A histidine, held in a loop just ahead of a proline, marks the binding site on this tetratricopeptide repeat protein from Comamonadaceae. The binder was a nanobody of 113 residues. All structures and binding outcomes here came from computational prediction, and none was measured.

Target sequence: MDPRAQKEAQLTEALNAYAEGQFDEAIVKLTPLADAPELPLTLQIKARKFMAFSHCAAGRPRPCRQQFELALEQDPTFQLTEAEKGHPVWGREFINARNAARSKRNTRKTS

Starting nanobody: QVQLVESGGGLVQPGRSLRLSCAASGYPISMALMAWYRQAPGKQRELVASISIRGRAKYADSVKGRFTISRDNGKNTVYLQMNSLKPEDTAVYYCNVYGSDYWGQGTQVTVSS

This is the structural model for those sequences.
């Protein structure tokens, strides 16, 4: 009915799937939300963050890093909490993604 | 940086029980699916039990009905209650953030005559 309410409900379903360890199911549900114009940027970024978390938890660090890179393109101020940074896989992949994004921004700043 | 410290292993007779603990630091386990694995000499490491963020447990067929995984998020600790132990349960037991390649020293469980 309300497109935003439908997208928010799907986000809740995706986060529940993630919490149950159903990482591929979570990614399928999150994919249409990460760029959904009906959602505020904060929820689009949250969807992309949990896509990254899902890929990393499923043992796919390169897709994980790619989602972090896309999140940083959407919002250069995107950050993990200090607790989230401690994860042995996505903590590392977020650092790599952030470094890549900072390098791109620095090379674009000329003059 | 996450650190996981397993304890509670030992030498016990068949039919007895042990309770393993996994104390975590540097990462809140409330945010992760946690697992216990075991590795016997000369064998591949195998998943024994996992527990989701919501507390749903899954078990390998060889331990169903005998082992119980649990978590205490307030203590940042995961447990494995092992009942009715058998000689084939002899292994080093590891806890693990599911999907990670980080492994601690583990705790030895030996079930023998």
């Amino acid at each position: 009915m309300d497109p935003r309410a439908q997208k928010e409900a799907q986000l809740t379903e995706a986060l529940n799937a993630y919490a149950e360890g159903q990482f591929d199911e979570a990614i399928v549900k999150l994919t249409p939300l990460a760029d959904a114009p009906e959602l505020p940027l904060t929820l689009q970024i949250k969807a992309r963050k949990f896509m990254a978390f899902s890929h990393c938890a499923a043992g796919r660090p390169r897709p994980c890093r790619q989602q972090f890179e896309l999140a940083l393109e959407q919002d250069p101020t995107f950050q993990l909490t200090e607790a989230e940074k401690g994860h042995p896989v996505w903590g590392r992949e977020f650092i790599n993604a952030r470094n890549a994004a900072r390098s791109k921004r620095n090379t674009r700043k000329t003059s | 940086q996450v650190q996981l410290v397993e304890s509670g292993g030992g030498l016990v007779q068949p039919g007895r029980s042990l309770r393993l603990s996994c104390a975590a630091s540097g990462y809140p386990i409330s945010m992760a699916l946690m697992a216990w694995y075991r590795q016997a000499p000369g064998k591949q490491r195998e998943l024994v039990a996992s527990i989701s963020i919501r507390g749903r447990a899954k078990y390998a067929d060889s331990v169903k009905g005998r082992f119980t995984i649990s978590r205490d998020n307030g203590k940042n600790t995961v447990y494995l209650q092992m009942n009715s132990l058998k000689p084939e349960d002899t292994a080093v037991y590891y806890c693990n953030v599911y999907g990670s390649d980080y492994w601690g020293q583990g705790t030895q469980v030996t079930v023998s005559s």

Numbering runs sequentially along each chain, with no antibody scheme. The site joined the target's His87 and Pro88 loop to helical patches around Ala19, Phe23 and Ala57. The starting nanobody was the first lead, and every replacement was made in the binder.

## Candidate 1

The replacements were Pro28 to Tyr in CDR1, Ser52 to Asn in CDR2 and Tyr98 to Trp in CDR3. The old residues had touched target Ala83, Glu20 and Phe23 respectively, the serine through a hydrogen bond. Together they gave a worse predicted binder. No reliable pose emerged, so the cause could not be traced.

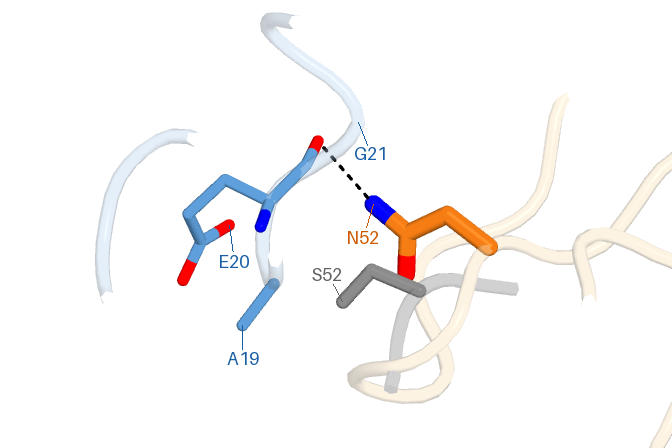
Ser52 to Asn near target Ala19, Glu20 and Gly21, with the old side chain gray, the new one orange and target residues blue, as in all close-ups. Here and below, any dashes link polar atoms that lie close in one sampled model; the description keeps to bonds found in a majority of the models.

## Candidate 2

Tyr27 to Lys in CDR1 came with Tyr102 to Phe in CDR3. Tyr27 had rested on target Ala83, Gly86 and His87, while Tyr102 grazed Pro88. When both entered the current lead, predicted binding weakened. The placement was uncertain, but lysine may have been a poor substitute for a flat ring against that loop.

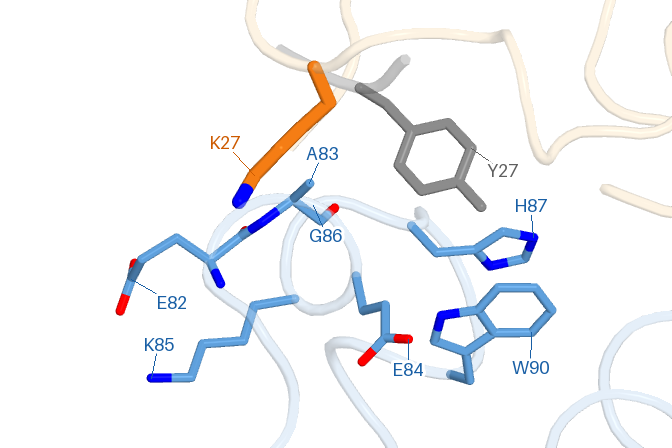
Tyr27 to Lys, laid onto the earlier design's pose, near target Ala83, Gly86 and His87.

## Candidate 3

Tyr27 to Arg and Tyr102 to Trp changed the same two tyrosines, alongside Arg54 to Glu in CDR2. Arg54 had hydrogen-bonded to target Asn16 and lain against Ala19 and Glu20. This variant was a weaker predicted binder than the current lead and had no dependable pose. Repulsion between the new glutamate and target Glu20 was one possible cause.

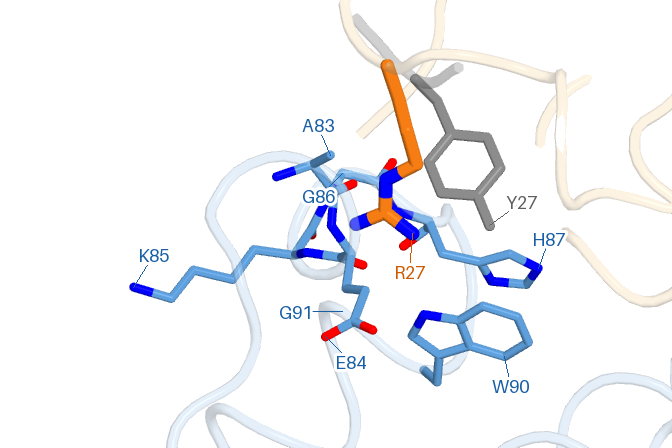
Tyr27 to Arg, superimposed on the earlier design's pose, near target Ala83, Gly86 and His87.

## Candidate 4

Tyr98 to Thr alone replaced the ring that met target Phe23. The result was a worse predicted binder, which could not be placed with confidence. Threonine was probably too short to keep an aromatic contact that mattered at this stage.

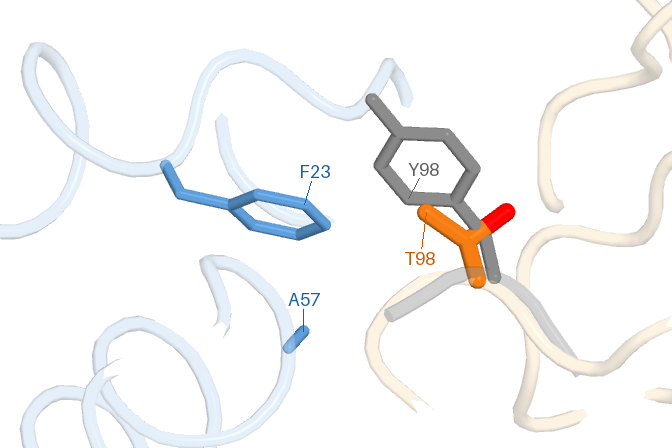
Tyr98 to Thr beside target Phe23 and Ala57.

## Candidate 5

Pro28 to Gln was paired with Gly99 to Leu in CDR3. The proline had touched target Ala83, and the glycine had brushed Cys56, Ala57, Gly59 and Val89. With these introduced, modelled binding weakened. There was no trustworthy pose to explain it, though replacing either proline or glycine can alter a loop's shape.

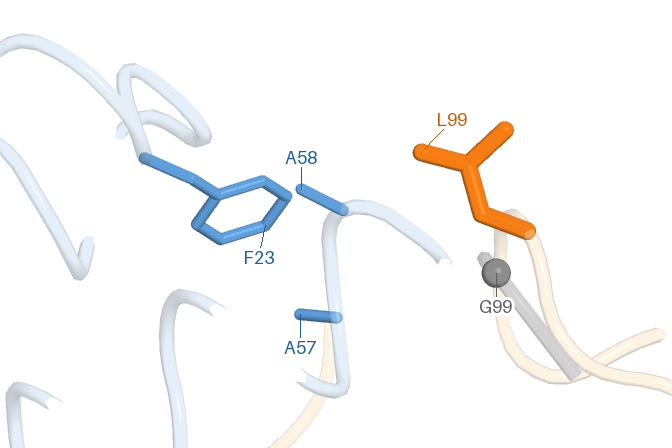
Gly99 to Leu near target Phe23, Ala57 and Ala58.

## Candidate 6

Ile53 to Leu in CDR2 accompanied Gly99 to Asn. Ile53 had contacted target Tyr18 and Ala19, sharing a backbone hydrogen bond with the latter, whereas Gly99 made only glancing contacts. The variant was predicted to bind more strongly than the current lead and took its place.

Leu53 kept the isoleucine's contacts. Asn99 hydrogen-bonded to the backbone of target Ala57 and nestled against Gly59. That bond plausibly drove the gain, although it was not tested alone. The binder lost Ser52's bond to target Glu20 and Tyr98's packing against target Phe23.

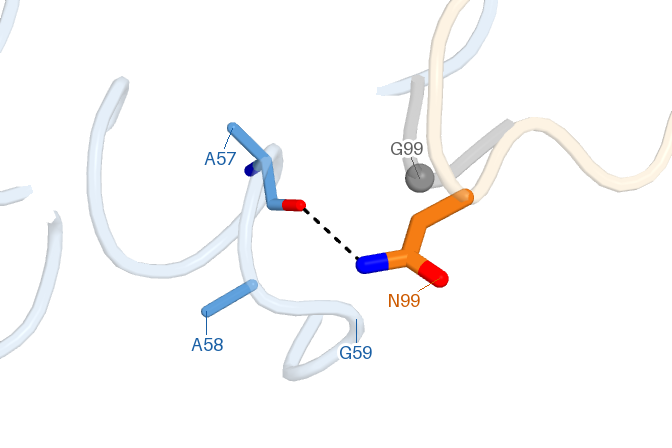
Gly99 to Asn with target Ala57, Ala58 and Gly59.

## Candidate 7

Ala32 to Leu enlarged a CDR1 residue that had no steady target contact. It gave a better predicted binder and was carried forward.

Leu32 reached target His87 and Pro88, probably covering their rings with its nonpolar side chain. Binder Tyr27 gained contact with Pro88 and a hydrogen bond to the target's Ala83 backbone, while binder Met31 formed a backbone bond to His87. These gains apparently outweighed packing lost at binder Pro28, Leu53 and Val97.

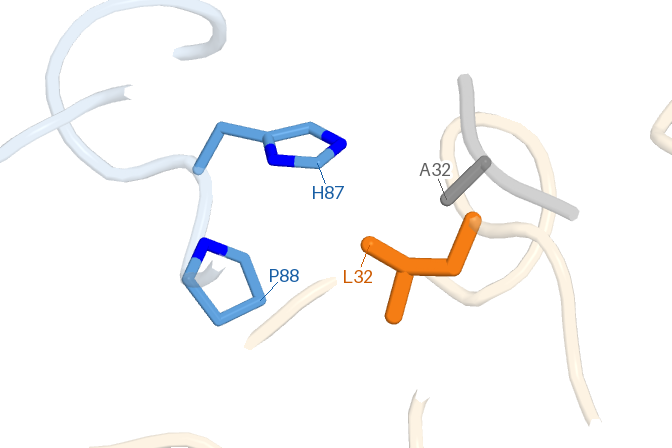
Ala32 to Leu with target His87 and Pro88.

## Candidate 8

Tyr27 to Phe, Arg56 to Thr in CDR2 and Tyr98 to Phe came together. Tyr27 had bonded to target Ala83 and covered the adjoining loop, Arg56 had leaned on Glu20, and Tyr98 had skimmed Ala57 and Val89. Once they were introduced, predicted binding fell sharply, leaving no credible pose. Removing Tyr27's hydroxyl may have cost its hydrogen bond, but the effects were inseparable.

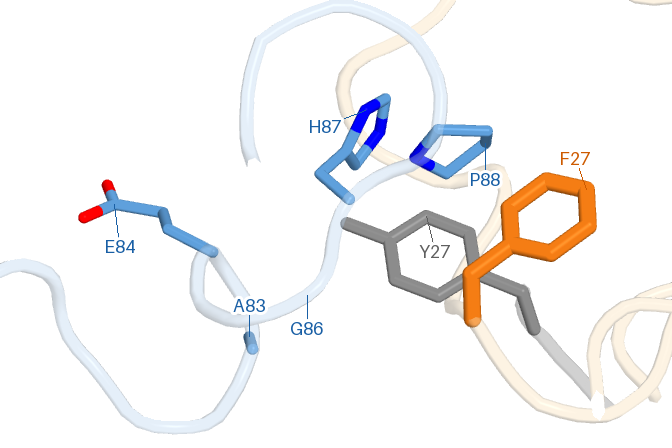
Tyr27 to Phe near target Ala83, Gly86, His87 and Pro88.

## Candidate 9

Leu33 to Phe in CDR1 joined Arg54 to Leu and Ala57 to Gly in CDR2. Leu33 had touched only target Phe23. Arg54 had contacted target Glu20 and bonded to Asn16 and Ala19, while the binder's Ala57 had no steady partner. This variant was a far stronger predicted binder and became the current lead.

Phe33 spread across target Tyr18, Ala19, Gly21, Phe23 and Ala57, a largely nonpolar patch that likely suited a broad ring. Leu54 lay against Ala19 and Glu20 without the arginine's hydrogen bonds, and binder Gly57 stayed clear of the target. Credit belonged to the set, with Phe33 the likeliest contributor.

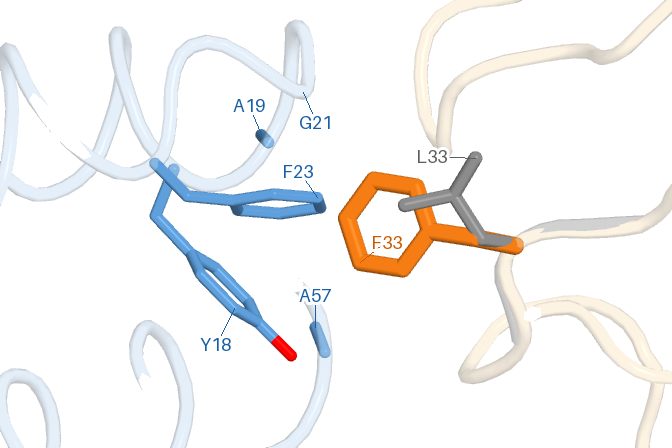
Leu33 to Phe among target Tyr18, Ala19, Gly21, Phe23 and Ala57.

## Candidate 10

Phe33 to Leu removed that ring, and Val97 to Ile lengthened a CDR3 residue that grazed target Pro88 and Val89. The pair made a far worse predicted binder. Ile97 settled against Pro88, but Leu33 reached only Phe23, suggesting again that covering the wider patch mattered.

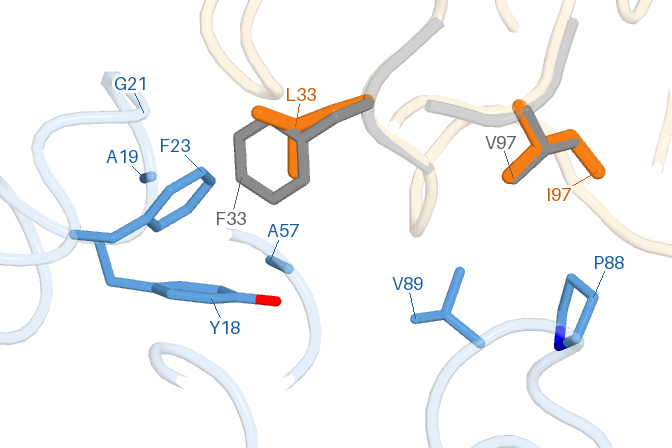
Phe33 to Leu and Val97 to Ile, with target Tyr18, Phe23, Ala57 and Pro88.

## Candidate 11

Leu32 to Gly and Tyr102 to Gly removed two side chains from target Pro88, the leucine also having touched His87. When both were introduced, computed binding weakened greatly. Neither glycine held a contact, and the hydrogen bonds from binder Tyr27 and Met31 disappeared. New packing by binder Val97 and Tyr98 evidently did not compensate.

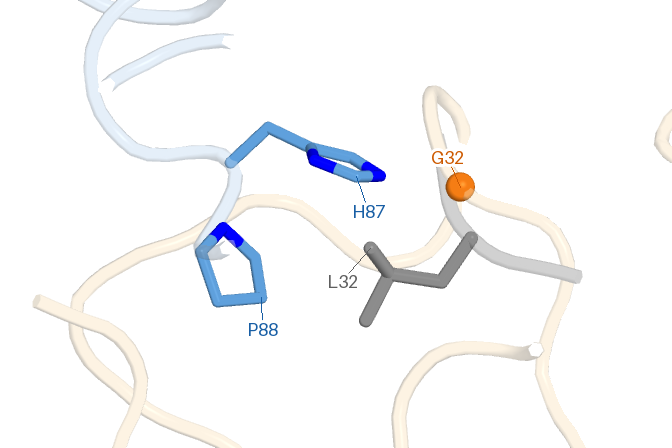
Leu32 to Gly beside target His87 and Pro88.

## Candidate 12

Leu32 to Met, Phe33 to Tyr and Tyr98 to Asp changed the residue on the target's His87 loop, the ring on its Phe23 patch and a light contact with its Ala57 and Val89. The variant was a much weaker predicted binder than the current lead.

Met32 only brushed His87, and Tyr33 kept just Gly21 and Phe23, perhaps because its hydroxyl fitted the nonpolar patch poorly. Asp98 touched Ala57 and hydrogen-bonded to His87, but binder Met31 lost its own bond there.

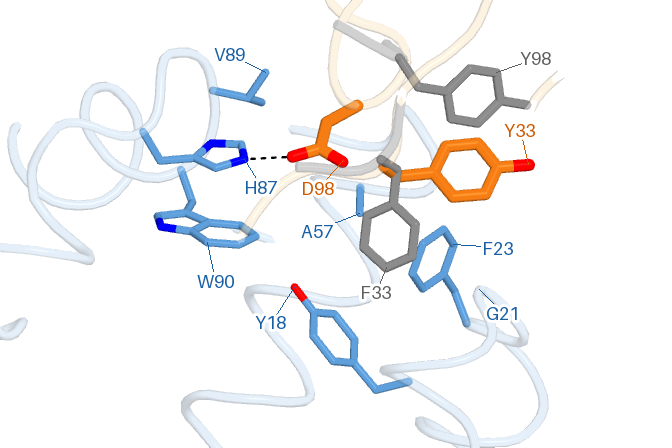
Phe33 to Tyr and Tyr98 to Asp, with target Gly21, Phe23, Ala57 and His87.

## Candidate 13

Ser100 to Asp put a charge on a CDR3 residue that lightly touched target Val89. It produced a worse predicted binder. Asp100 pressed against the valine, probably an unfavorable neighbor for a carboxylate. Binder Tyr98 and Asn99 gained contacts, but Met31's bond to target His87 and Tyr102's packing on target Pro88 were lost.

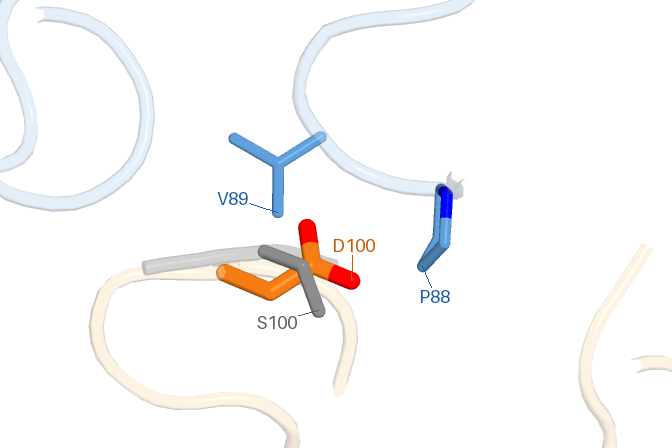
Ser100 to Asp near target Pro88 and Val89.

## Candidate 14

Asn99 to Tyr replaced the residue that bonded to the target's Ala57 backbone and touched Gly59. With this change in the current lead, predicted binding weakened. Tyr99 lay across Ala57, Ala58 and Gly59 without the hydrogen bond, suggesting that a small polar partner was worth more here than bulk.

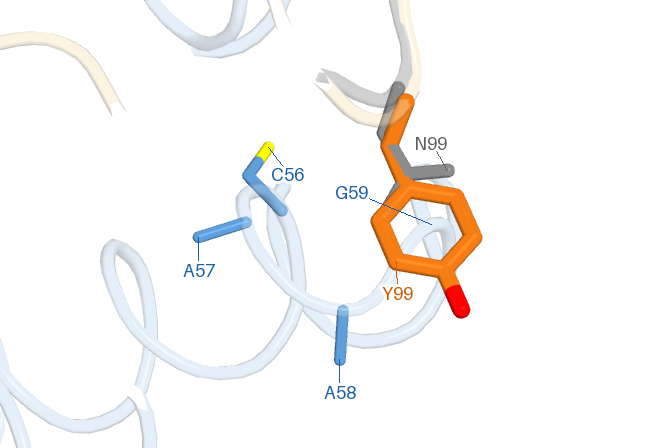
Asn99 to Tyr near target Cys56, Ala57, Ala58 and Gly59.

## Candidate 15

Tyr98 to Lys came with Asp101 to Gly in CDR3. The tyrosine had skimmed target Ala57 and Val89, and the aspartate had no steady contact. The variant was about equal in predicted binding to the current lead, which was retained. Lys98 grazed Val89 and Gly101 made no stable contact. Position 98 seemed less important now, perhaps because Phe33 covered target Phe23.

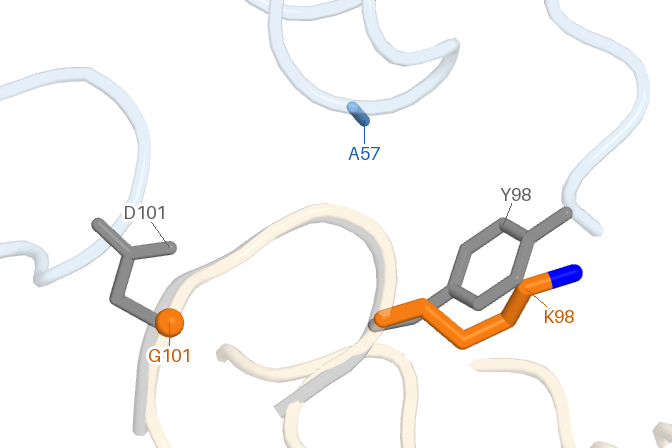
Tyr98 to Lys and Asp101 to Gly, with target Ala57.

## Candidate 16

Tyr27 to Arg was combined with Arg56 to Glu. The tyrosine had bonded to target Ala83 and rested on Gly86, His87 and Pro88, while the arginine had touched Glu20. The outcome was a far worse predicted binder with no reliable pose. Losing the ring, placing like charges together at Glu20, or both could have been responsible.

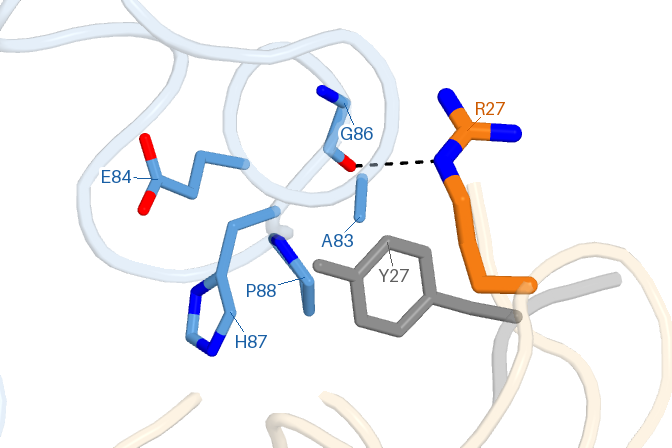
Tyr27 to Arg near target Ala83, Gly86, His87 and Pro88.

## Candidate 17

Tyr27 to Ile alone replaced that same ring and its bond to target Ala83. When it was introduced, modelled binding weakened. Ile27 touched only His87, suggesting that hydrophobicity could not stand in for tyrosine's reach and hydroxyl.

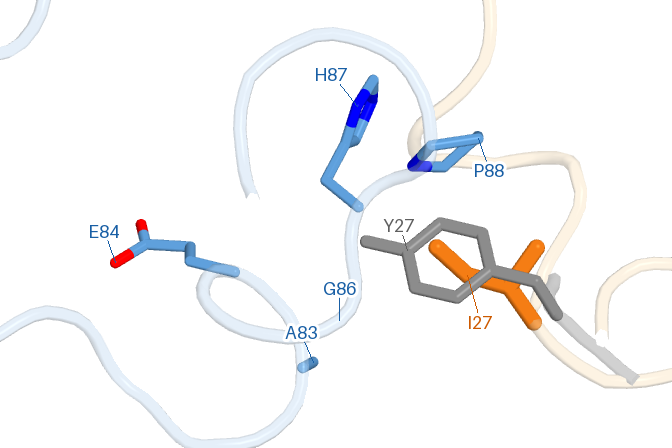
Tyr27 to Ile near target Ala83, Gly86, His87 and Pro88.

## What the predictions favored

Candidate 9 was the best overall, with a confidently modelled interface and far stronger predicted binding than the start. It carried Ala32 to Leu, Leu33 to Phe, Ile53 to Leu, Arg54 to Leu, Ala57 to Gly and Gly99 to Asn.

Final nanobody: QVQLVESGGGLVQPGRSLRLSCAASGYPISMLFMAWYRQAPGKQRELVASISLLGRGKYADSVKGRFTISRDNGKNTVYLQMNSLKPEDTAVYYCNVYNSDYWGQGTQVTVSS

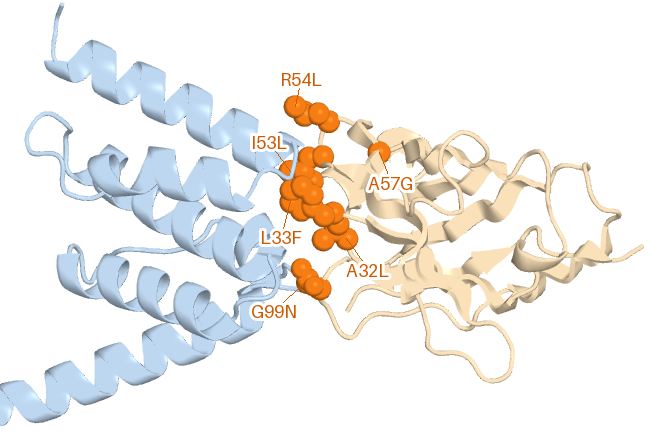
The whole final complex, with the target pale blue, the binder pale orange and side chains that differ from the start as orange spheres.

The predictions favored a binder that covered two ring-rich target surfaces. The His87 and Pro88 loop suited Leu32 and Tyr27, the latter also bonding to the target's Ala83 backbone, with support from Met31 and Tyr102. The patch around target Tyr18 and Phe23 suited phenylalanine at binder position 33, with leucines at 53 and 54 against target Ala19. The target's Ala57 backbone suited a small hydrogen-bonding side chain, Asn99.

The predictions disfavored isoleucine at binder position 27, tyrosine at 99 and aspartate at 100, as well as threonine at 98 in the starting design. On the less certain evidence of combined replacements, they also argued against other substitutes for Tyr27, Leu32 or Phe33, and against acidic residues facing target Glu20.